A glutamate on one of the target's helices offers a negative charge at the edge of a leucine-rich surface. The target is a Peptidase M15A C-terminal domain-containing protein, and the binder is a 71-residue minibinder that meets it with two helices.

Target sequence: MNHISAENWNQERWPNFTMREFQCTQTGTCQMQLRFLDALQLLRSALGFPFIITSGYRSPHHSLEVTKASPGTHALGCAADIGVYGERAYELVQAATSLGMTGIGVMQSGPVSGRYIHLDNAACRPHAPRPMIWSYA

Starting binder: DDGDTPEEKRFKRIMRKALIVLKRIAALNRRLRKVQASGKDPGLARKIQRVIQRLIRIRRRLFKMAGFNFQ

A model of the two together, with the target as the first chain:
Amino acid sequence: MNHISAENWNQERWPNFTMREFQCTQTGTCQMQLRFLDALQLLRSALGFPFIITSGYRSPHHSLEVTKASPGTHALGCAADIGVYGERAYELVQAATSLGMTGIGVMQSGPVSGRYIHLDNAACRPHAPRPMIWSYA
Amino acid sequence: DDGDTPEEKRFKRIMRKALIVLKRIAALNRRLRKVQASGKDPGLARKIQRVIQRLIRIRRRLFKMAGFNFQ
Repeated sequence: MNHISAENWNQERWPNFTMREFQCTQTGTCQMQLRFLDALQLLRSALGFPFIITSGYRSPHHSLEVTKASPGTHALGCAADIGVYGERAYELVQAATSLGMTGIGVMQSGPVSGRYIHLDNAACRPHAPRPMIWSYA
Repeated sequence: DDGDTPEEKRFKRIMRKALIVLKRIAALNRRLRKVQASGKDPGLARKIQRVIQRLIRIRRRLFKMAGFNFQ
């Protein structure tokens, strides 16, 4: 079983993350990949600061997904956006590559409340090469 | 705890060691940035870098032993 939803969320395995933090904001559903949650929990434990999950799972019916020719990494359940900036964003990116994160999206412009780092551990795909880092601005 | 198989006990030991190594790498990277920013002790910076590289090799072995397919 590679996907984690409300029915099989293991709070003891991922003590710093709840299903609600990852559920799709438009549908309320969650289908996160086990190996992504494991990697994210290791990363959180190693760095020792809280991760604010600003985006987790996106249903295929999410408004940002319905326009895509193929599922994005949030719809695959292998991505999260983490509200972080400054030195903590730097530390997050530095450590993430060691824990199998292959996609890094950088939103570090504008007000601090809108700043985040996208992490995913997706495999390379024809129109989504990995490893890759990118900017949203 | 007493319900764990020998394989589960081994995995837990490996994961505890891996977490210790990850925490040390994070702490050493923080220290390296401060030493490099000062510009005053390049010998110390090189020593810290060598310890980090050894810890990265240990981390890779521990992840392989635990069955993780991290790059």

Every structure and outcome here is a computational prediction, and nothing has been measured in an assay. Each variant carries a binder mutation and is compared with the reference, the best design so far.

## Position 70

Problem: What does F70H do in the binder's tail?

Solution: Predicted binding is reduced. F70 lies against target A39, L42, L99 and G100, a nonpolar patch that probably suits the more polar histidine less well. The variant cannot be placed reliably.

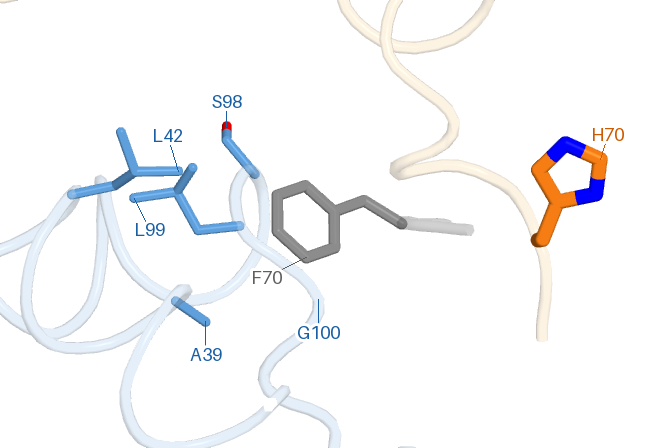
F70H overlaid on the reference pose, with the old side chain gray, the new one orange, and target A39, L42, L99 and G100 blue. Here and below, any dashes link polar atoms that lie close in one sampled model; a bond that most other predictions lack is treated as absent in the text.

## Position 63

Problem: How does F63L in helix 2 fare?

Solution: It is inferior by the score. F63 rests on target L99, and the variant has no dependable pose. Leucine stays hydrophobic but may lack the ring's reach.

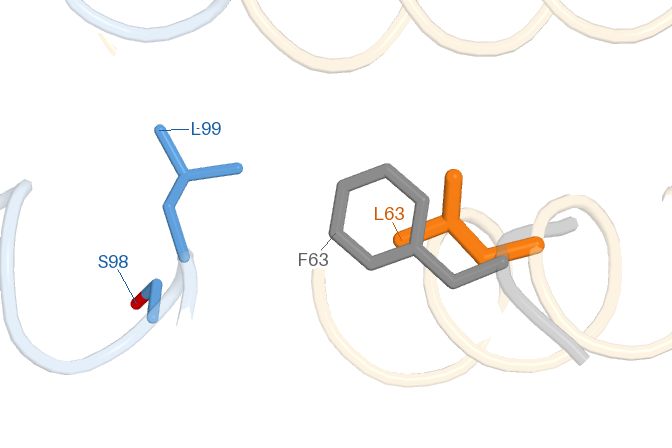
F63L overlaid on the reference pose, beside target S98 and L99.

## Position 59

Problem: What follows from R59L in helix 2?

Solution: The modelled interaction gets weaker. R59 touches and hydrogen-bonds to target S98. Leucine's side chain cannot make that bond, a possible reason for the loss, though its placement is uncertain.

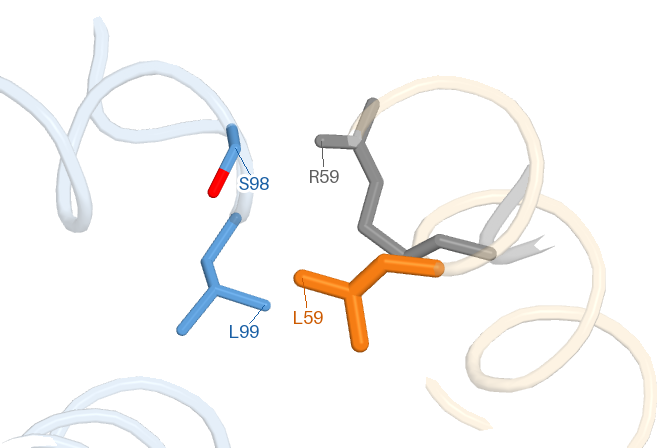
R59L beside target S98 and L99.

## Position 1

Problem: Does D1N, at the binder's N-terminus, matter?

Solution: Predicted binding is improved, and D1N is carried forward. A negative charge disappears, but neither residue keeps a steady contact with the target, so contacts do not explain the gain.

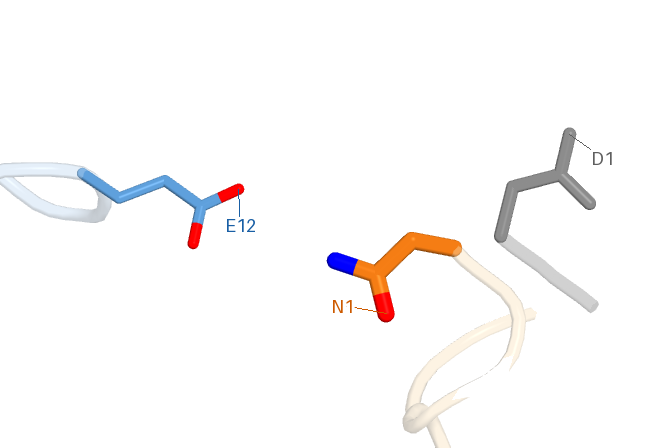
D1N shown with target E12.

## Position 33

Problem: What is the effect of R33Y in helix 1?

Solution: This variant is far inferior by the score. R33 forms salt bridges with target E87 and E91, lies against Y90 and hydrogen-bonds to Q94. Neutral tyrosine cannot replace the charge pairing, which may be why no clear pose emerges.

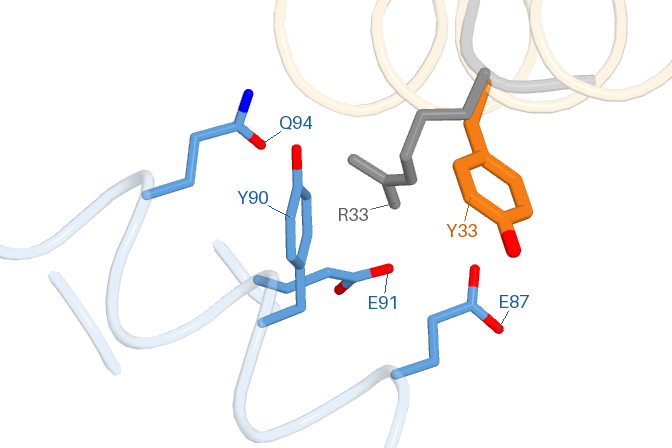
R33Y overlaid on the reference pose, near target E87, Y90, E91 and Q94.

## Position 38

Problem: How does S38E in helix 1 compare?

Solution: Predicted binding is reduced. S38 has no lasting target contact and the variant's position is uncertain, leaving the cost of this added charge unexplained.

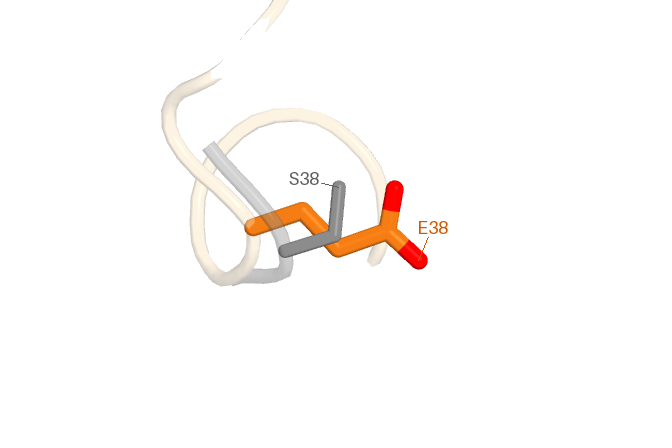
S38E, with no target residue near enough to draw.

## Position 63 with N1

Problem: What does F63L do once the binder carries D1N?

Solution: The modelled interaction gets much weaker. Again the ring that meets target L99 is removed and no reliable pose results, suggesting that shape matters here as well as hydrophobicity.

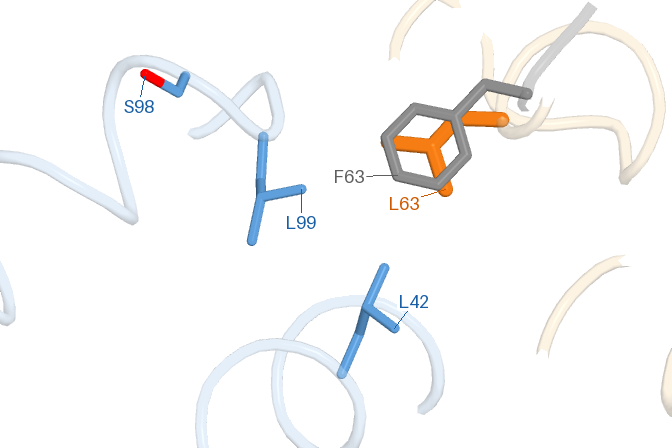
F63L near target L42, S98 and L99.

## Tyrosine at 30

Problem: What happens with R30Y in helix 1?

Solution: Predicted binding is sharply reduced. R30 hydrogen-bonds to the backbone of target L47 and lies against E91, forming a salt bridge. Tyrosine probably cannot serve both partners, and the variant has no settled placement.

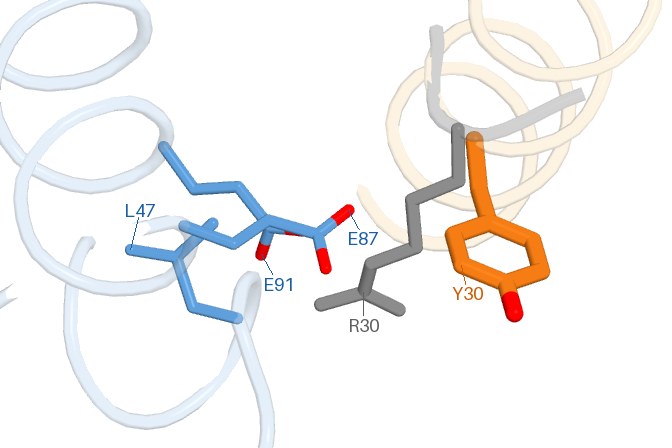
R30Y overlaid on the reference pose, near target L47, E87 and E91.

## Position 22

Problem: How does helix 1 take L22K?

Solution: By the score, the result is far inferior. L22 sits among target L42, A46 and L99, where burying lysine's charge would likely be costly. No trustworthy pose is found.

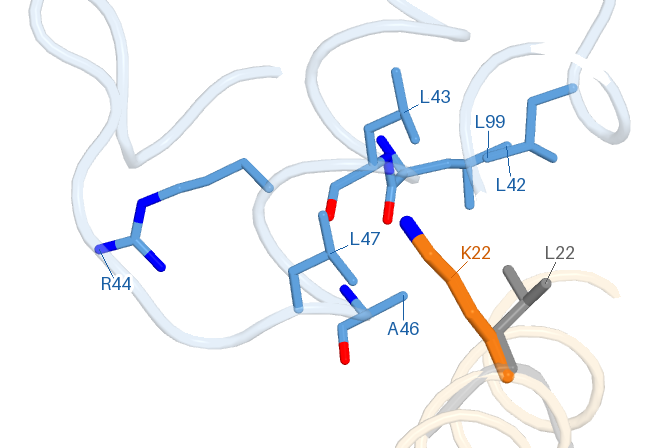
L22K overlaid on the reference pose, among target L42, L43, A46 and L99.

## Position 26

Problem: What does A26I change in helix 1?

Solution: The modelled interaction gets stronger, so A26I joins D1N in the reference. Alanine only grazes target A46 and L47, whereas isoleucine presses against both, apparently filling spare room. Binder L19 also gains contact with target A46, and binder F68 with target D38.

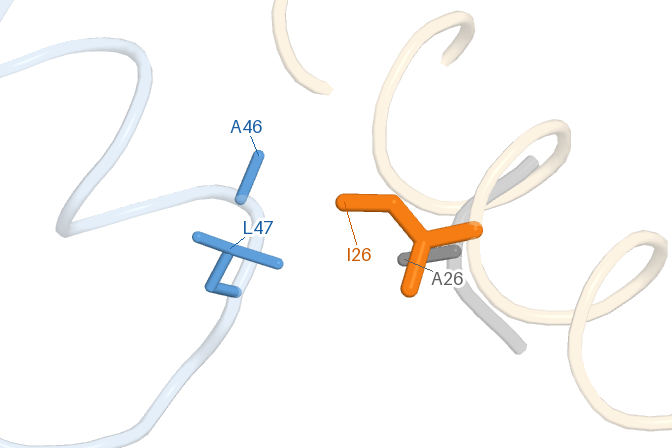
A26I beside target A46 and L47.

## Glutamate at 30

Problem: What comes of the charge reversal R30E?

Solution: Predicted binding is greatly reduced. An acid replaces the salt-bridge partner of target E91 and may repel it, although the variant cannot be positioned with confidence.

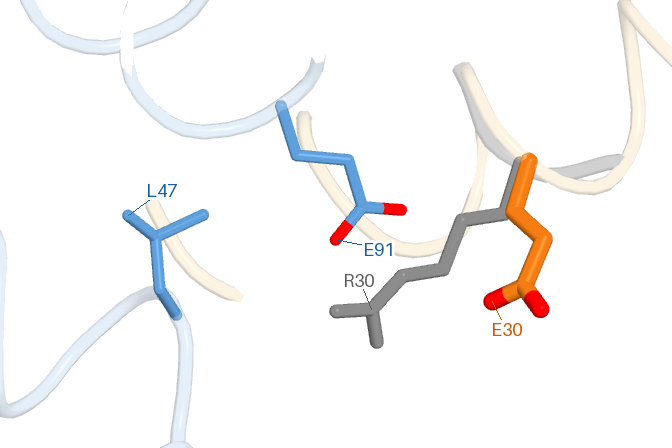
R30E overlaid on the reference pose, near target L47 and E91.

## Valine at 30

Problem: How does R30V, with its small neutral side chain, rank?

Solution: It is far inferior by the score. Valine can neither pair with target E91 nor donate a side-chain hydrogen bond to the L47 backbone. The pose is again uncertain, and simply avoiding repulsion seems insufficient.

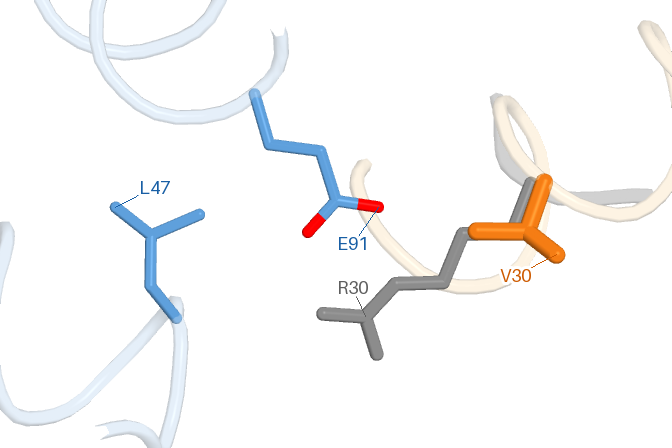
R30V overlaid on the reference pose, near target L47 and E91.

## Position 68

Problem: What does F68A do in the tail?

Solution: The modelled interaction becomes much weaker. F68 leans on target D38, while alanine holds no steady contact and the binder shifts. The ring may help fix this reference's orientation.

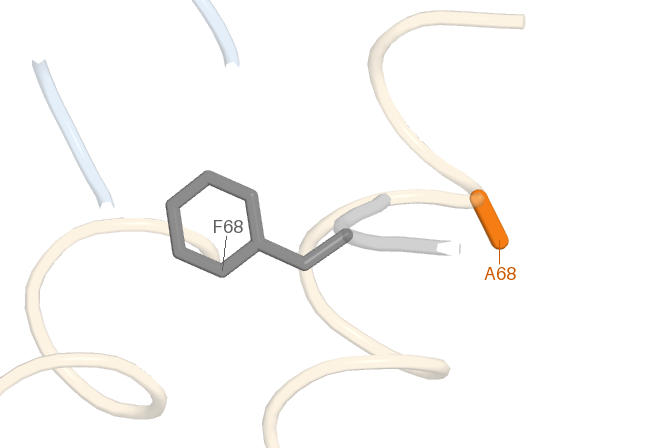
F68A with the old binder laid onto the new pose and no target residue within drawing range.

## Lysine at 30

Problem: What about R30K, which keeps the positive charge?

Solution: Predicted binding is strongly reduced, with no reliable pose. Since tyrosine, glutamate and valine also lose, arginine's long reach and branched hydrogen-bonding head may be what engages target E91 and the L47 backbone together.

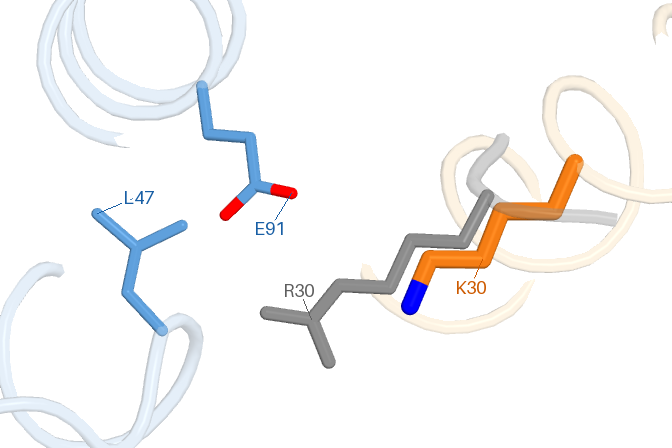
R30K beside target L47 and E91.

## Position 59 with N1 and I26

Problem: How does R59L fare on the D1N/A26I reference?

Solution: It is far superior by the score and is carried forward. Arginine touches target S98 and bonds to its backbone, whereas leucine settles against L99. Binder F11 gains contact with target R35, binder L22 with target L43, and binder I26 with target A95.

The same mutation reduces predicted binding in the starting design. Perhaps I26 seats the binder so that leucine can extend the hydrophobic interface, but no variant separates this from an effect of D1N.

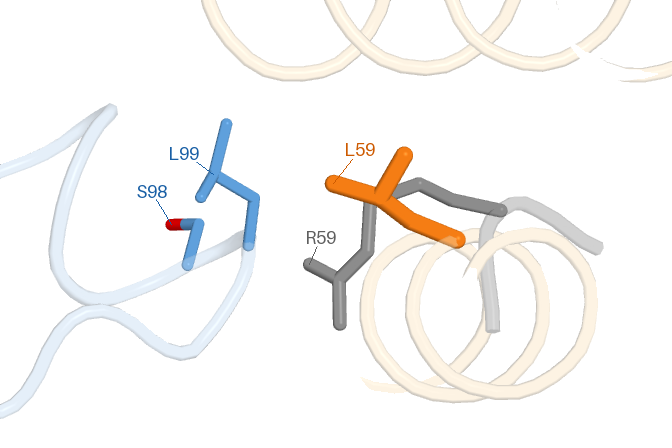
R59L next to target S98 and L99.

## Position 67

Problem: What is the effect of G67E in the tail?

Solution: Predicted binding is essentially unchanged, and the reference stays. Glycine just brushes target R35, and glutamate finds no steady partner. Binder K12 gains a salt bridge with target E12, binder F63 trades target L42 for R35 and D38, and binder F11 and A66 lose target R35. These changes may cancel out.

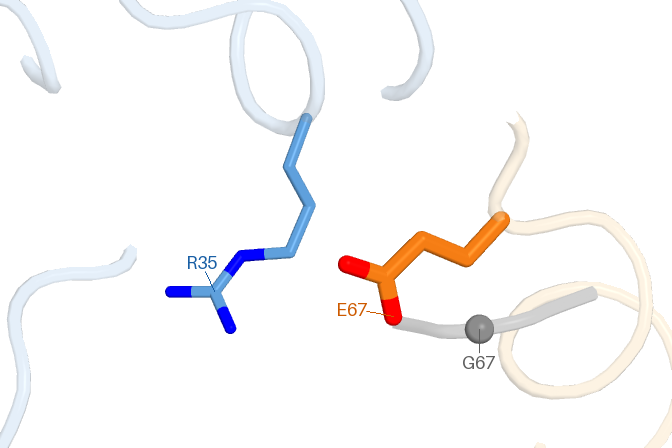
G67E near target R35.

## Position 68 with L59

Problem: What does F68A do once the binder carries R59L?

Solution: The variant is about level by the score and is not kept. F68's contacts with target R35, D38 and A39 vanish, and binder F11 and A66 also let go of R35. Binder F63 moves from target L42 to R35 and D38, while binder F70 reaches target L34, possibly compensating. Only R59L distinguishes this from the earlier F68A variant, so L59 appears to make the ring dispensable.

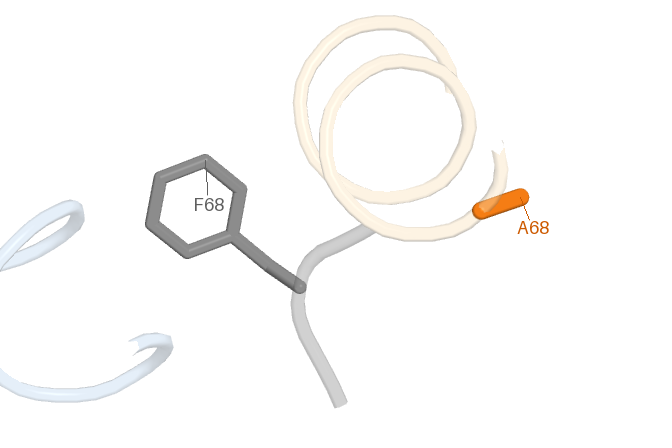
F68A with the old binder overlaid on the new pose and no target residue close enough to show.

## What the target wants

The best design, D1N/A26I/R59L, is far superior to the start by the score and has a confidently predicted interface.

Final binder: NDGDTPEEKRFKRIMRKALIVLKRIIALNRRLRKVQASGKDPGLARKIQRVIQRLIRILRRLFKMAGFNFQ

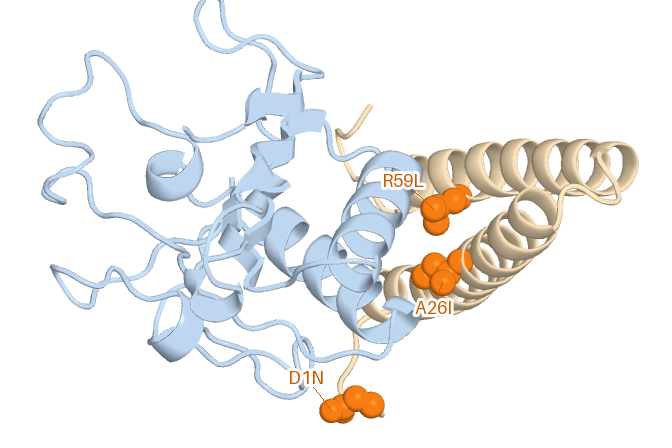
The final complex, with the target pale blue, the binder pale orange and the D1N/A26I/R59L side chains as orange spheres.

The predictions favor a hydrophobic center over target L42, L43, A46, L47, A95 and L99. The binder supplies it through M15, L19, L22 and I26, with phenylalanines at 63 and 70. Leucine at 59 is favored with N1 and I26 present, but not in the starting design.

At the polar edge, they favor arginines at binder positions 30 and 33, both pairing with target E91, with R33 also bonding to target Q94. Binder N1 is preferred to aspartate for reasons the contacts do not reveal.

The predictions argue against lysine at binder position 22, leucine at 63, histidine at 70, glutamate at 38, tyrosine at 33 and every replacement tried for R30, even lysine. Trimming F68 to alanine is tolerated only with L59 in place, so a mutation's predicted value is worth rechecking whenever the surrounding design changes.